# An antibody Fv against a Bola-like protein from Malassezia

The surface this antibody covered was a helix on a Bola-like protein from Malassezia, together with the loop leading into it and a stretch of chain beyond it. It offered small polar residues and an isoleucine at the start of the helix, then a run of positive charges along its side. Every structure and outcome here was predicted by computer, and none was measured in an assay.

Target sequence: MRVPAILFRAPLVRAPARAFSTSMHVRTEAVTAEEKQGRIISILKAKFAPTDLQVEDISGGCGAFFAIMLTSHAFQGKSTIQAHRMVNKEIKDVIDDIHGLQLKTAAAPE

Starting design: VH: EVQLQESGTELVKPGASVKISCKASGYDSTLIEIHWVKQRPEQGLEWIGYIDPKKGLIKYNEKFKVKATLTADQSSSTAYMQLNSLTSEDSAVYFCKREDPTIPGIEYWGQGTTLTVSS VL: DIELTQSPSSLSASLGGKVTITCKASQDIDDDLGWYQHKPGKGPRLLIHYASRLAPGIPSRFRGSGSGRDYSFSISNLEGGDIATYYCLQVEDGETFGGGTKLEIK

Folding the sequences together gives this model.
């Protein structure tokens, strides 16, 4: 499914926004979003050695909302909430500056 | 939004058993990790355990391992907690709760079930 | 099991003031700690998770800090609506509530 089902969580919606709403603000948020994305990817690769990882800004370039999907052996035997806590704990310093997060985690088969 | 609806207030005799329900409704009807919490005025809050029927996981606080039995019915999106061999120490308000699986810091709590054990 | 020692068990403060509550774990819980507000007749409300992160919709006058075994929680600019009992909760291994702190505002 190429359609970003992760992207349609209603509670995460604000005007994209916000439009924030000036070219300076847009430029700043786009730079910040790319830096946040790269930092999240680096941390999750190091900590979970995922067999599949996607990190996307779902706020239209504002860096305010991210969708993360990852598959890792580290999630074997973990409840959904436990796996999500493991991820949130590792990236908490990065996500202090974002407004929303969608997570999908899966245990890798052996 | 998920809502958790618990069964109503119960008045029971010592030695009996009771089964408290927690029904999930809303956009995500799948039961995942439902926690149970006991509240008494003098004792505060105590975690009883959780059940995640999709993953086949159950965990109990050791203090409640004999007292409580957690089960679930996924077809009705309802979790249950049975309390056995009731004593006055079991008189309390019992909450169920679930975290949002994707948005950190969002939790859903039932309204609480008041259990009174008296002769 | 992991024990949490929460202090003090009760305190009294003035409107507009600040209070601090502490929570000490029996072992390192790696920031897997939350702070809850509980008022009579209502379910508990999560204020802080991961030791220091505000839950969505919680005002910044609530603050959490600490690491390892030692954690603190503060409320600044106290309001009448802050009258409640406050609990820490560890979620590192199972869950354990602290003993609670009853806050009165005079």
């Amino acid at each position: 499914m190429r359609v970003p089902a992760i992207l349609f969580r209603a509670p995460l919606v604000r005007a994209p926004a916000r439009a924030f709403s000036t070219s300076m603000h847009v430029r700043t948020e786009a730079v910040t979003a790319e830096e946040k994305q790269g930092r999240i990817i680096s941390i999750l690769k190091a900590k979970f050695a995922p067999t599949d990882l996607q990190v996307e800004d779902i706020s239209g370039g504002c860096g305010a909302f991210f969708a993360i999907m990852l598959t890792s052996h580290a999630f074997q035997g973990k409840s959904t909430i436990q796996a999500h806590r493991m991820v949130n704990k590792e990236i908490k310093d990065v996500i202090d500056d974002i407004h929303g997060l969608q997570l999908k985690t899966a245990a890798a088969p052996e | 939004e998920v809502q958790l609806q618990e069964s109503g207030t119960e008045l029971v005799k010592p030695g009996a058993s009771v089964k408290i329900s927690c029904k999930a409704s809303g956009y995500d009807s799948t039961l995942i990790e439902i926690h149970w919490v006991k509240q008494r005025p003098e004792q505060g809050l105590e975690w009883i355990g959780y059940i995640d029927p999709k993953k086949g996981l159950i965990k109990y606080n050791e203090k409640f391992k004999v007292k409580a039995t957690l089960t679930a019915d996924q077809s009705s999106s309802t979790a249950y907690m049975q309390l056995n061999s009731l004593t006055s120490e079991d008189s309390a308000v019992y909450f169920c709760k679930r975290e949002d699986p994707t948005i950190p810091g969002i939790e859903y709590w039932g309204q609480g079930t008041t259990l009174t054990v008296s002769s | 099991d992991i024990e949490l020692t929460q202090s003090p068990s009760s305190l009294s403060a003035s409107l507009g003031g600040k209070v601090t509550i502490t929570c000490k774990a029996s072992q390192d819980i790696d920031d897997d700690l939350g702070w809850y507000q509980h008022k009579p007749g209502k379910g508990p409300r999560l204020l802080i998770h991961y030791a220091s992160r505000l839950a969505p919709g919680i005002p910044s006058r609530f603050r959490g800090s600490g690491s390892g075994r030692d954690y603190s929680f503060s409320i600044s600019n106290l309001e009448g609506g802050d009258i409640a009992t406050y609990y820490c909760l560890q979620v590192e291994d199972g869950e354990t509530f602290g003993g609670g702190t009853k806050l009165e505002i005079k």

Residues are numbered sequentially along each chain, not by an antibody scheme. Antibody residues are marked heavy or light, and all others belong to the target. A script made each mutation on the best design so far, which we will call the reference.

## Around the target's helix

At the outset, the heavy chain covered Ser79, Thr80 and Ile81, while acidic light-chain residues faced Arg85, Lys89 and Lys92.

Light V91D, in CDR-L3, scored level with the starting design. The valine had rested against Arg85, and the aspartate kept that contact while adding a salt bridge. The cost of stripping water from a charge may have cancelled the attraction, and the valine stayed.

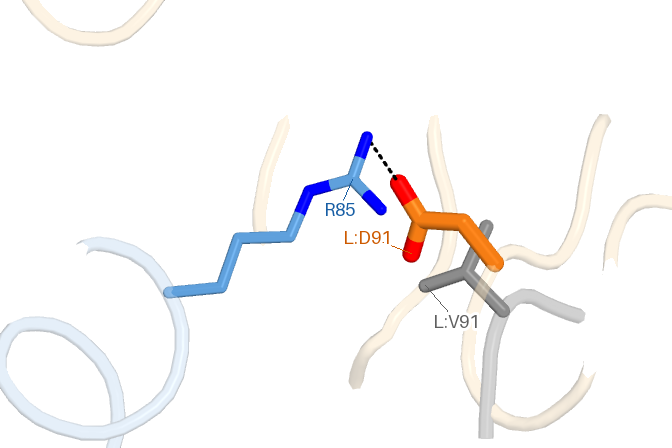
Light V91D beside target Arg85, with the old side chain gray, the new one orange and target residues blue. Here and below, any dashes link polar atoms that lie close in one sampled model; the discussion ignores those that don't recur across predictions.

With heavy Y50H, in CDR-H2, predicted binding was essentially unchanged. The tyrosine had only grazed Gln82, and the histidine found no lasting partner, so there was probably little to lose.

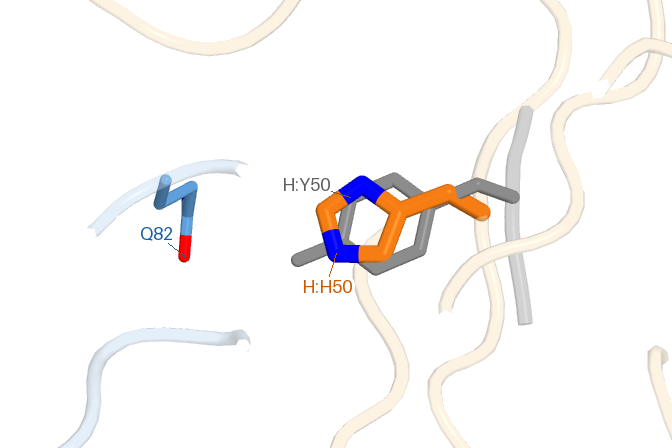
Heavy Y50H beside target Gln82.

Heavy P101A, in CDR-H3, made predicted binding stronger, and this design became the reference. Both residues hydrogen-bonded to His84 through their backbone, so the local contact did not explain the gain. Elsewhere, heavy Tyr50 gained a hydrogen bond to Gln82, and heavy Pro104 left Asn88. Removing proline's rigid ring may have let the loop settle differently.

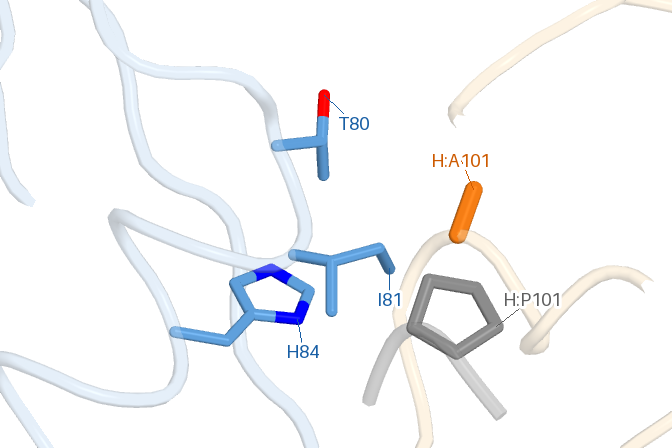
Heavy P101A with target Thr80, Ile81 and His84.

## The light chain at mid-helix

The design carrying light Y50K, in CDR-L2, scored far below the new reference. The tyrosine had lain against Arg85 and Asn88 and hydrogen-bonded to the latter, whereas the lysine made no stable contact. The salt bridge from light Asp32 to Lys89 also went. Trading a broad ring for a positive charge probably suited this already positive surface poorly.

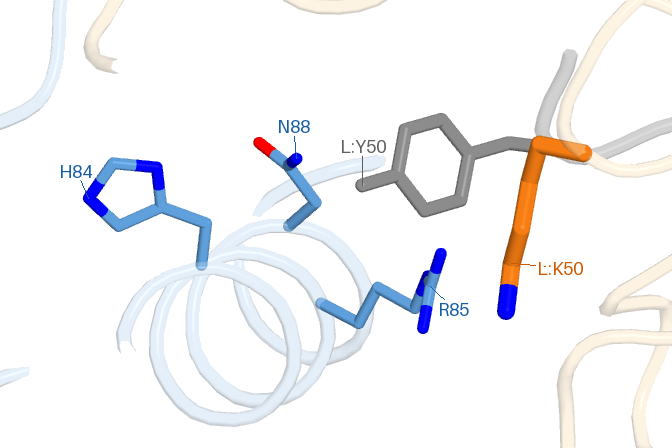
Light Y50K with target His84, Arg85 and Asn88.

For light D32T, in CDR-L1, the predicted effect was negative. In this reference the aspartate formed salt bridges with Arg85 and Lys89, but the threonine merely touched Lys89. Such a small, neutral side chain apparently offered too little in exchange.

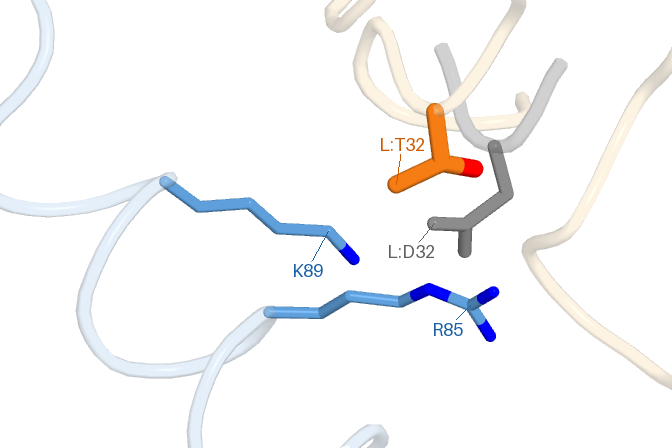
Light D32T with target Arg85 and Lys89.

## The start of the helix and its surroundings

Heavy E33D, in CDR-H1, scored above the reference and was carried forward with heavy P101A. The glutamate had hydrogen-bonded to Ser79 and touched Ile81. The aspartate kept those interactions and added hydrogen bonds to the backbone of Thr80 and Ile81. The antibody also shifted, bringing heavy Ile32 against Ile81, and heavy Tyr50 and heavy Asp52 against Ser79.

Why would one methylene matter? The first turn of a helix has backbone NH groups without partners, and they welcome a negative charge. The shorter side chain seems to have placed its carboxylate where it could cap them.

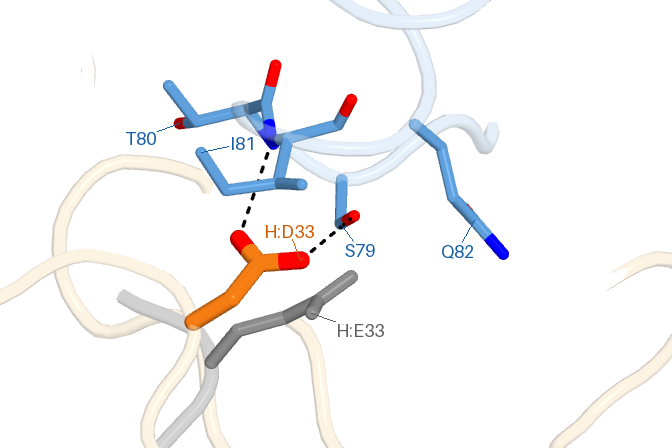
Heavy E33D with target Ser79, Thr80, Ile81 and Gln82.

Light V91L had a neutral predicted effect and was not kept. Leucine leaned on Arg85 just as valine had. Light Tyr50 gained contact with that arginine while light Glu95 lost its salt bridge to it, perhaps an even trade.

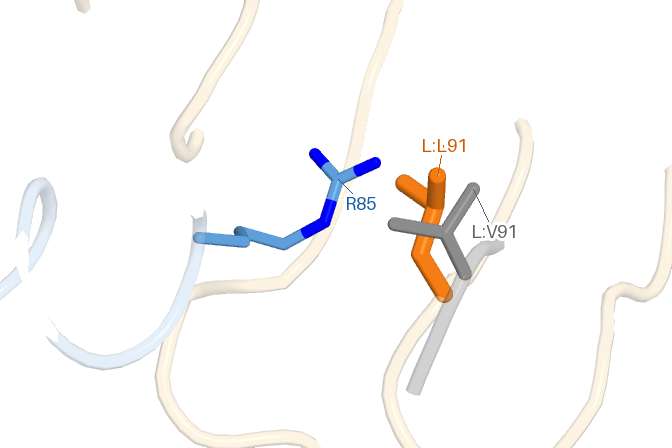
Light V91L beside target Arg85.

Heavy K55Y, in CDR-H2, scored about the same as the reference. Either side chain sat against Thr80. The pose moved, with heavy Thr102 switching its backbone pairing from Leu101 to Leu103 and heavy Ala101 losing its bond to His84, but the rearrangement brought no net advantage.

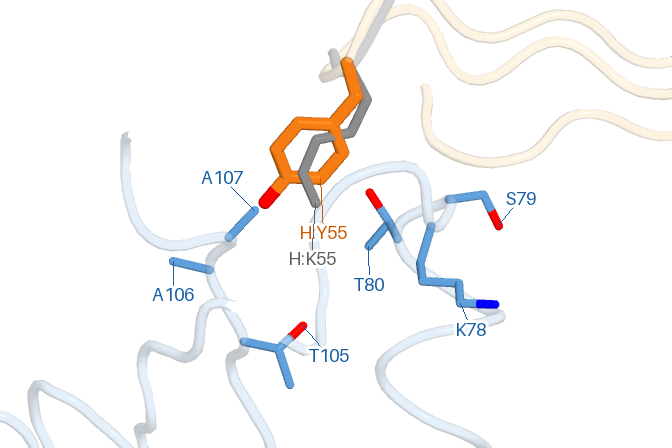
Heavy K55Y, with the old binder laid onto the new pose, near target Lys78, Ser79, Thr80 and Thr105 to Ala107.

Predicted binding was far weaker with heavy D33S. Serine still touched Ile81 and bonded to its backbone, but the aspartate's hydrogen bonds to Ser79 and the Thr80 backbone were gone. A neutral hydroxyl seemed unable to stand in for the carboxylate.

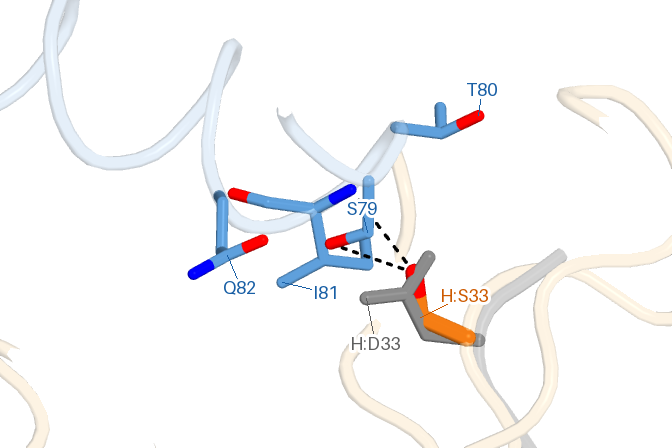
Heavy D33S with target Ser79, Thr80, Ile81 and Gln82.

Heavy D33A had a large negative predicted effect. Alanine kept the contact with Ile81 but none of the hydrogen bonds, and the antibody shifted, losing contacts from heavy Ile32, heavy Asp52 and heavy Ala101. This suggested that the aspartate helped hold the wider interface in position.

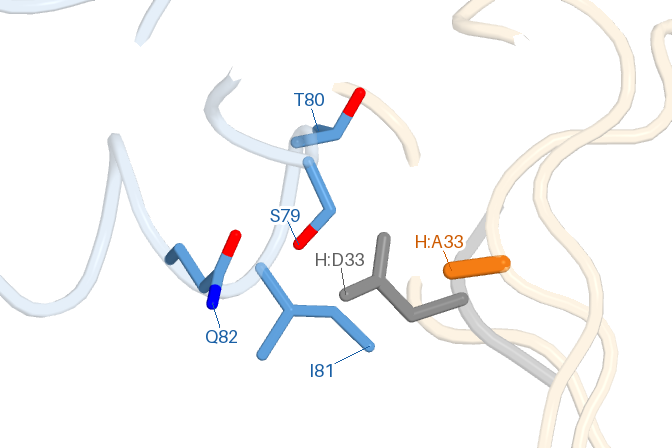
Heavy D33A with target Ser79, Thr80, Ile81 and Gln82.

## Facing Arg85 and Lys89

Heavy E99V, in CDR-H3, left predicted binding about where it was. Valine preserved the glutamate's contact with Ile81 but gave up its salt bridge to Arg85, and light Glu95 lost its own bridge there too. Those charge pairs may have been worth little, or a more hydrophobic neighbour for Ile81 may have compensated.

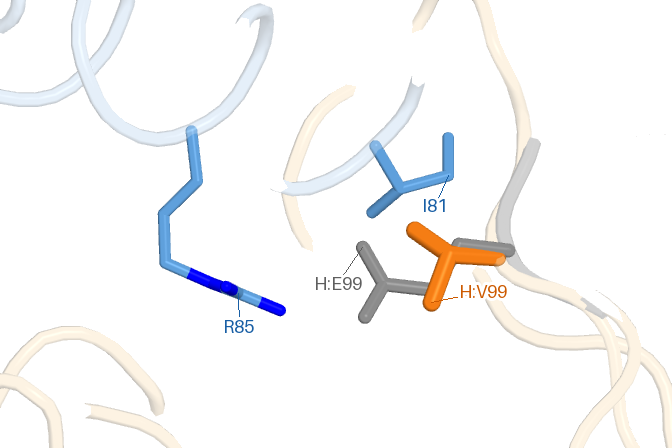
Heavy E99V with target Ile81 and Arg85.

The light D32W design scored on a par with the reference, which stayed in place. The salt bridge to Lys89 disappeared, and the tryptophan lay against both Arg85 and Lys89. An aromatic face can interact well with positive side chains, so it plausibly repaid the loss in a way threonine could not.

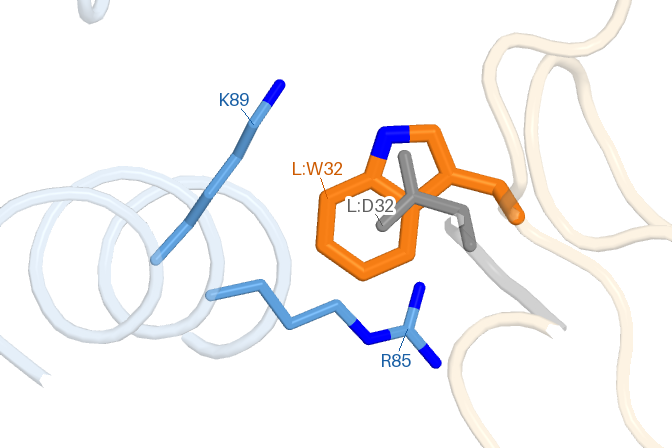
Light D32W with target Arg85 and Lys89.

## From Ser79 along the helix

Heavy D52N, in CDR-H2, gave weaker predicted binding. The aspartate had touched Ser79 and hydrogen-bonded to both the side chain and the backbone of Thr80, while asparagine kept only the side-chain bond. The pose changed, and heavy Asp33 lost its bond to the Ile81 backbone. As the two residues are similar in size, the likely cause was the loss of a charge and an accepting oxygen.

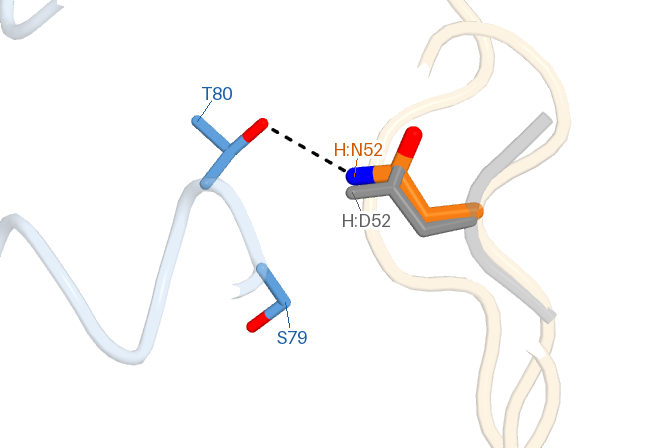
Heavy D52N, with the old binder laid onto the new pose, beside target Ser79 and Thr80.

With heavy D33W, the design scored far below the reference. The antibody could not be placed reliably on the target, so we have no new contacts to examine. Presumably the bulky ring both removed the aspartate's hydrogen bonds and crowded the start of the helix.

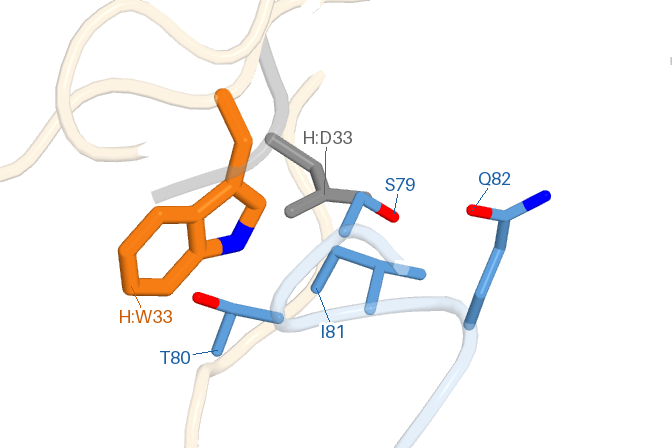
Heavy D33W with target Ser79, Thr80, Ile81 and Gln82.

The predicted effect of light D32A was negative. The salt bridge to Lys89 was lost, and alanine made no consistent contact in its place. Taken with threonine and tryptophan, this suggested that the position needed either a negative charge or a broad contact surface.

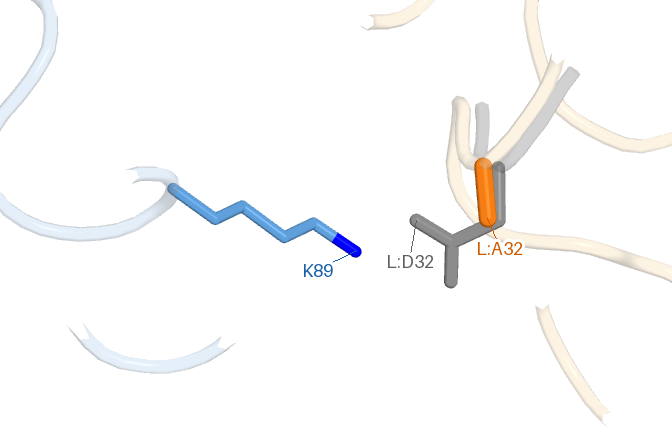
Light D32A beside target Lys89.

Heavy A101S made no clear difference to predicted binding, and the alanine stayed. Its backbone hydrogen bond to His84 gave way to glancing contacts between the serine and His84 and Leu101, so that bond was probably not essential.

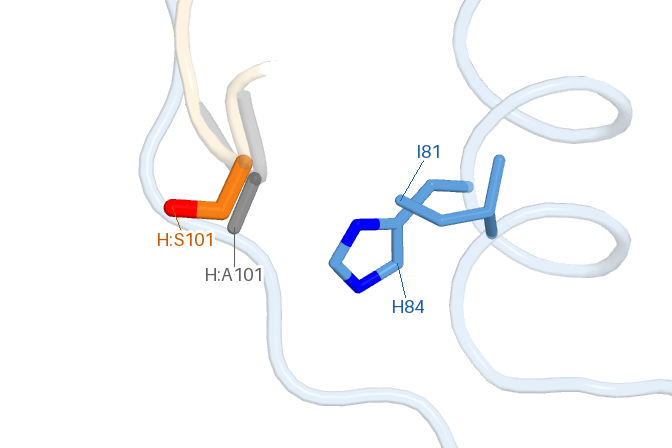
Heavy A101S with target Ile81 and His84.

## The interface as a whole

The best design was heavy E33D+P101A. Its predicted binding was far stronger than that of the start, and its interface was modelled with moderate confidence.

Final design: VH: EVQLQESGTELVKPGASVKISCKASGYDSTLIDIHWVKQRPEQGLEWIGYIDPKKGLIKYNEKFKVKATLTADQSSSTAYMQLNSLTSEDSAVYFCKREDATIPGIEYWGQGTTLTVSS VL: DIELTQSPSSLSASLGGKVTITCKASQDIDDDLGWYQHKPGKGPRLLIHYASRLAPGIPSRFRGSGSGRDYSFSISNLEGGDIATYYCLQVEDGETFGGGTKLEIK

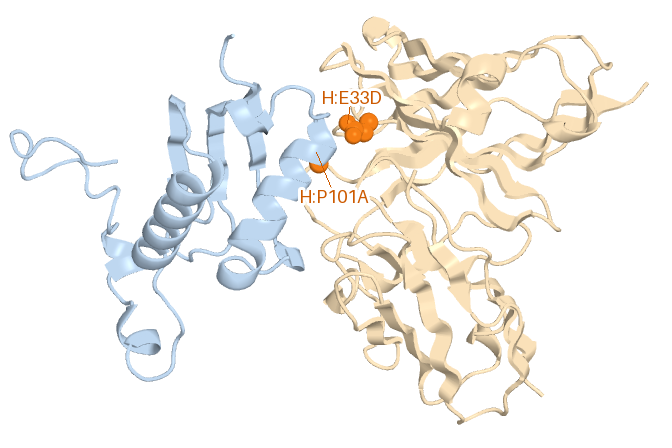
The final complex, with the target pale blue, the binder pale orange and the side chains changed by heavy E33D+P101A as orange spheres.

So what did this target want from a binder? Above all, the predictions favored short, acidic side chains at the start of its helix, with heavy Asp33 and heavy Asp52 sharing the hydrogen bonding to Ser79, Thr80 and Ile81. In CDR-H3, they preferred alanine to proline at heavy position 101, with serine doing about as well as alanine. Along the positive face, they favored tyrosine over lysine at light position 50, and either aspartate or tryptophan at light position 32.

There was room for variation at light position 91 and heavy positions 50, 55 and 99, and adding or removing a salt bridge to Arg85 was a poor guide to the outcome. The changes to avoid, by these predictions, were lengthening heavy Asp33, replacing either of those heavy-chain aspartates with a neutral residue, putting a small neutral side chain at light position 32, and exchanging light Tyr50 for a positive charge.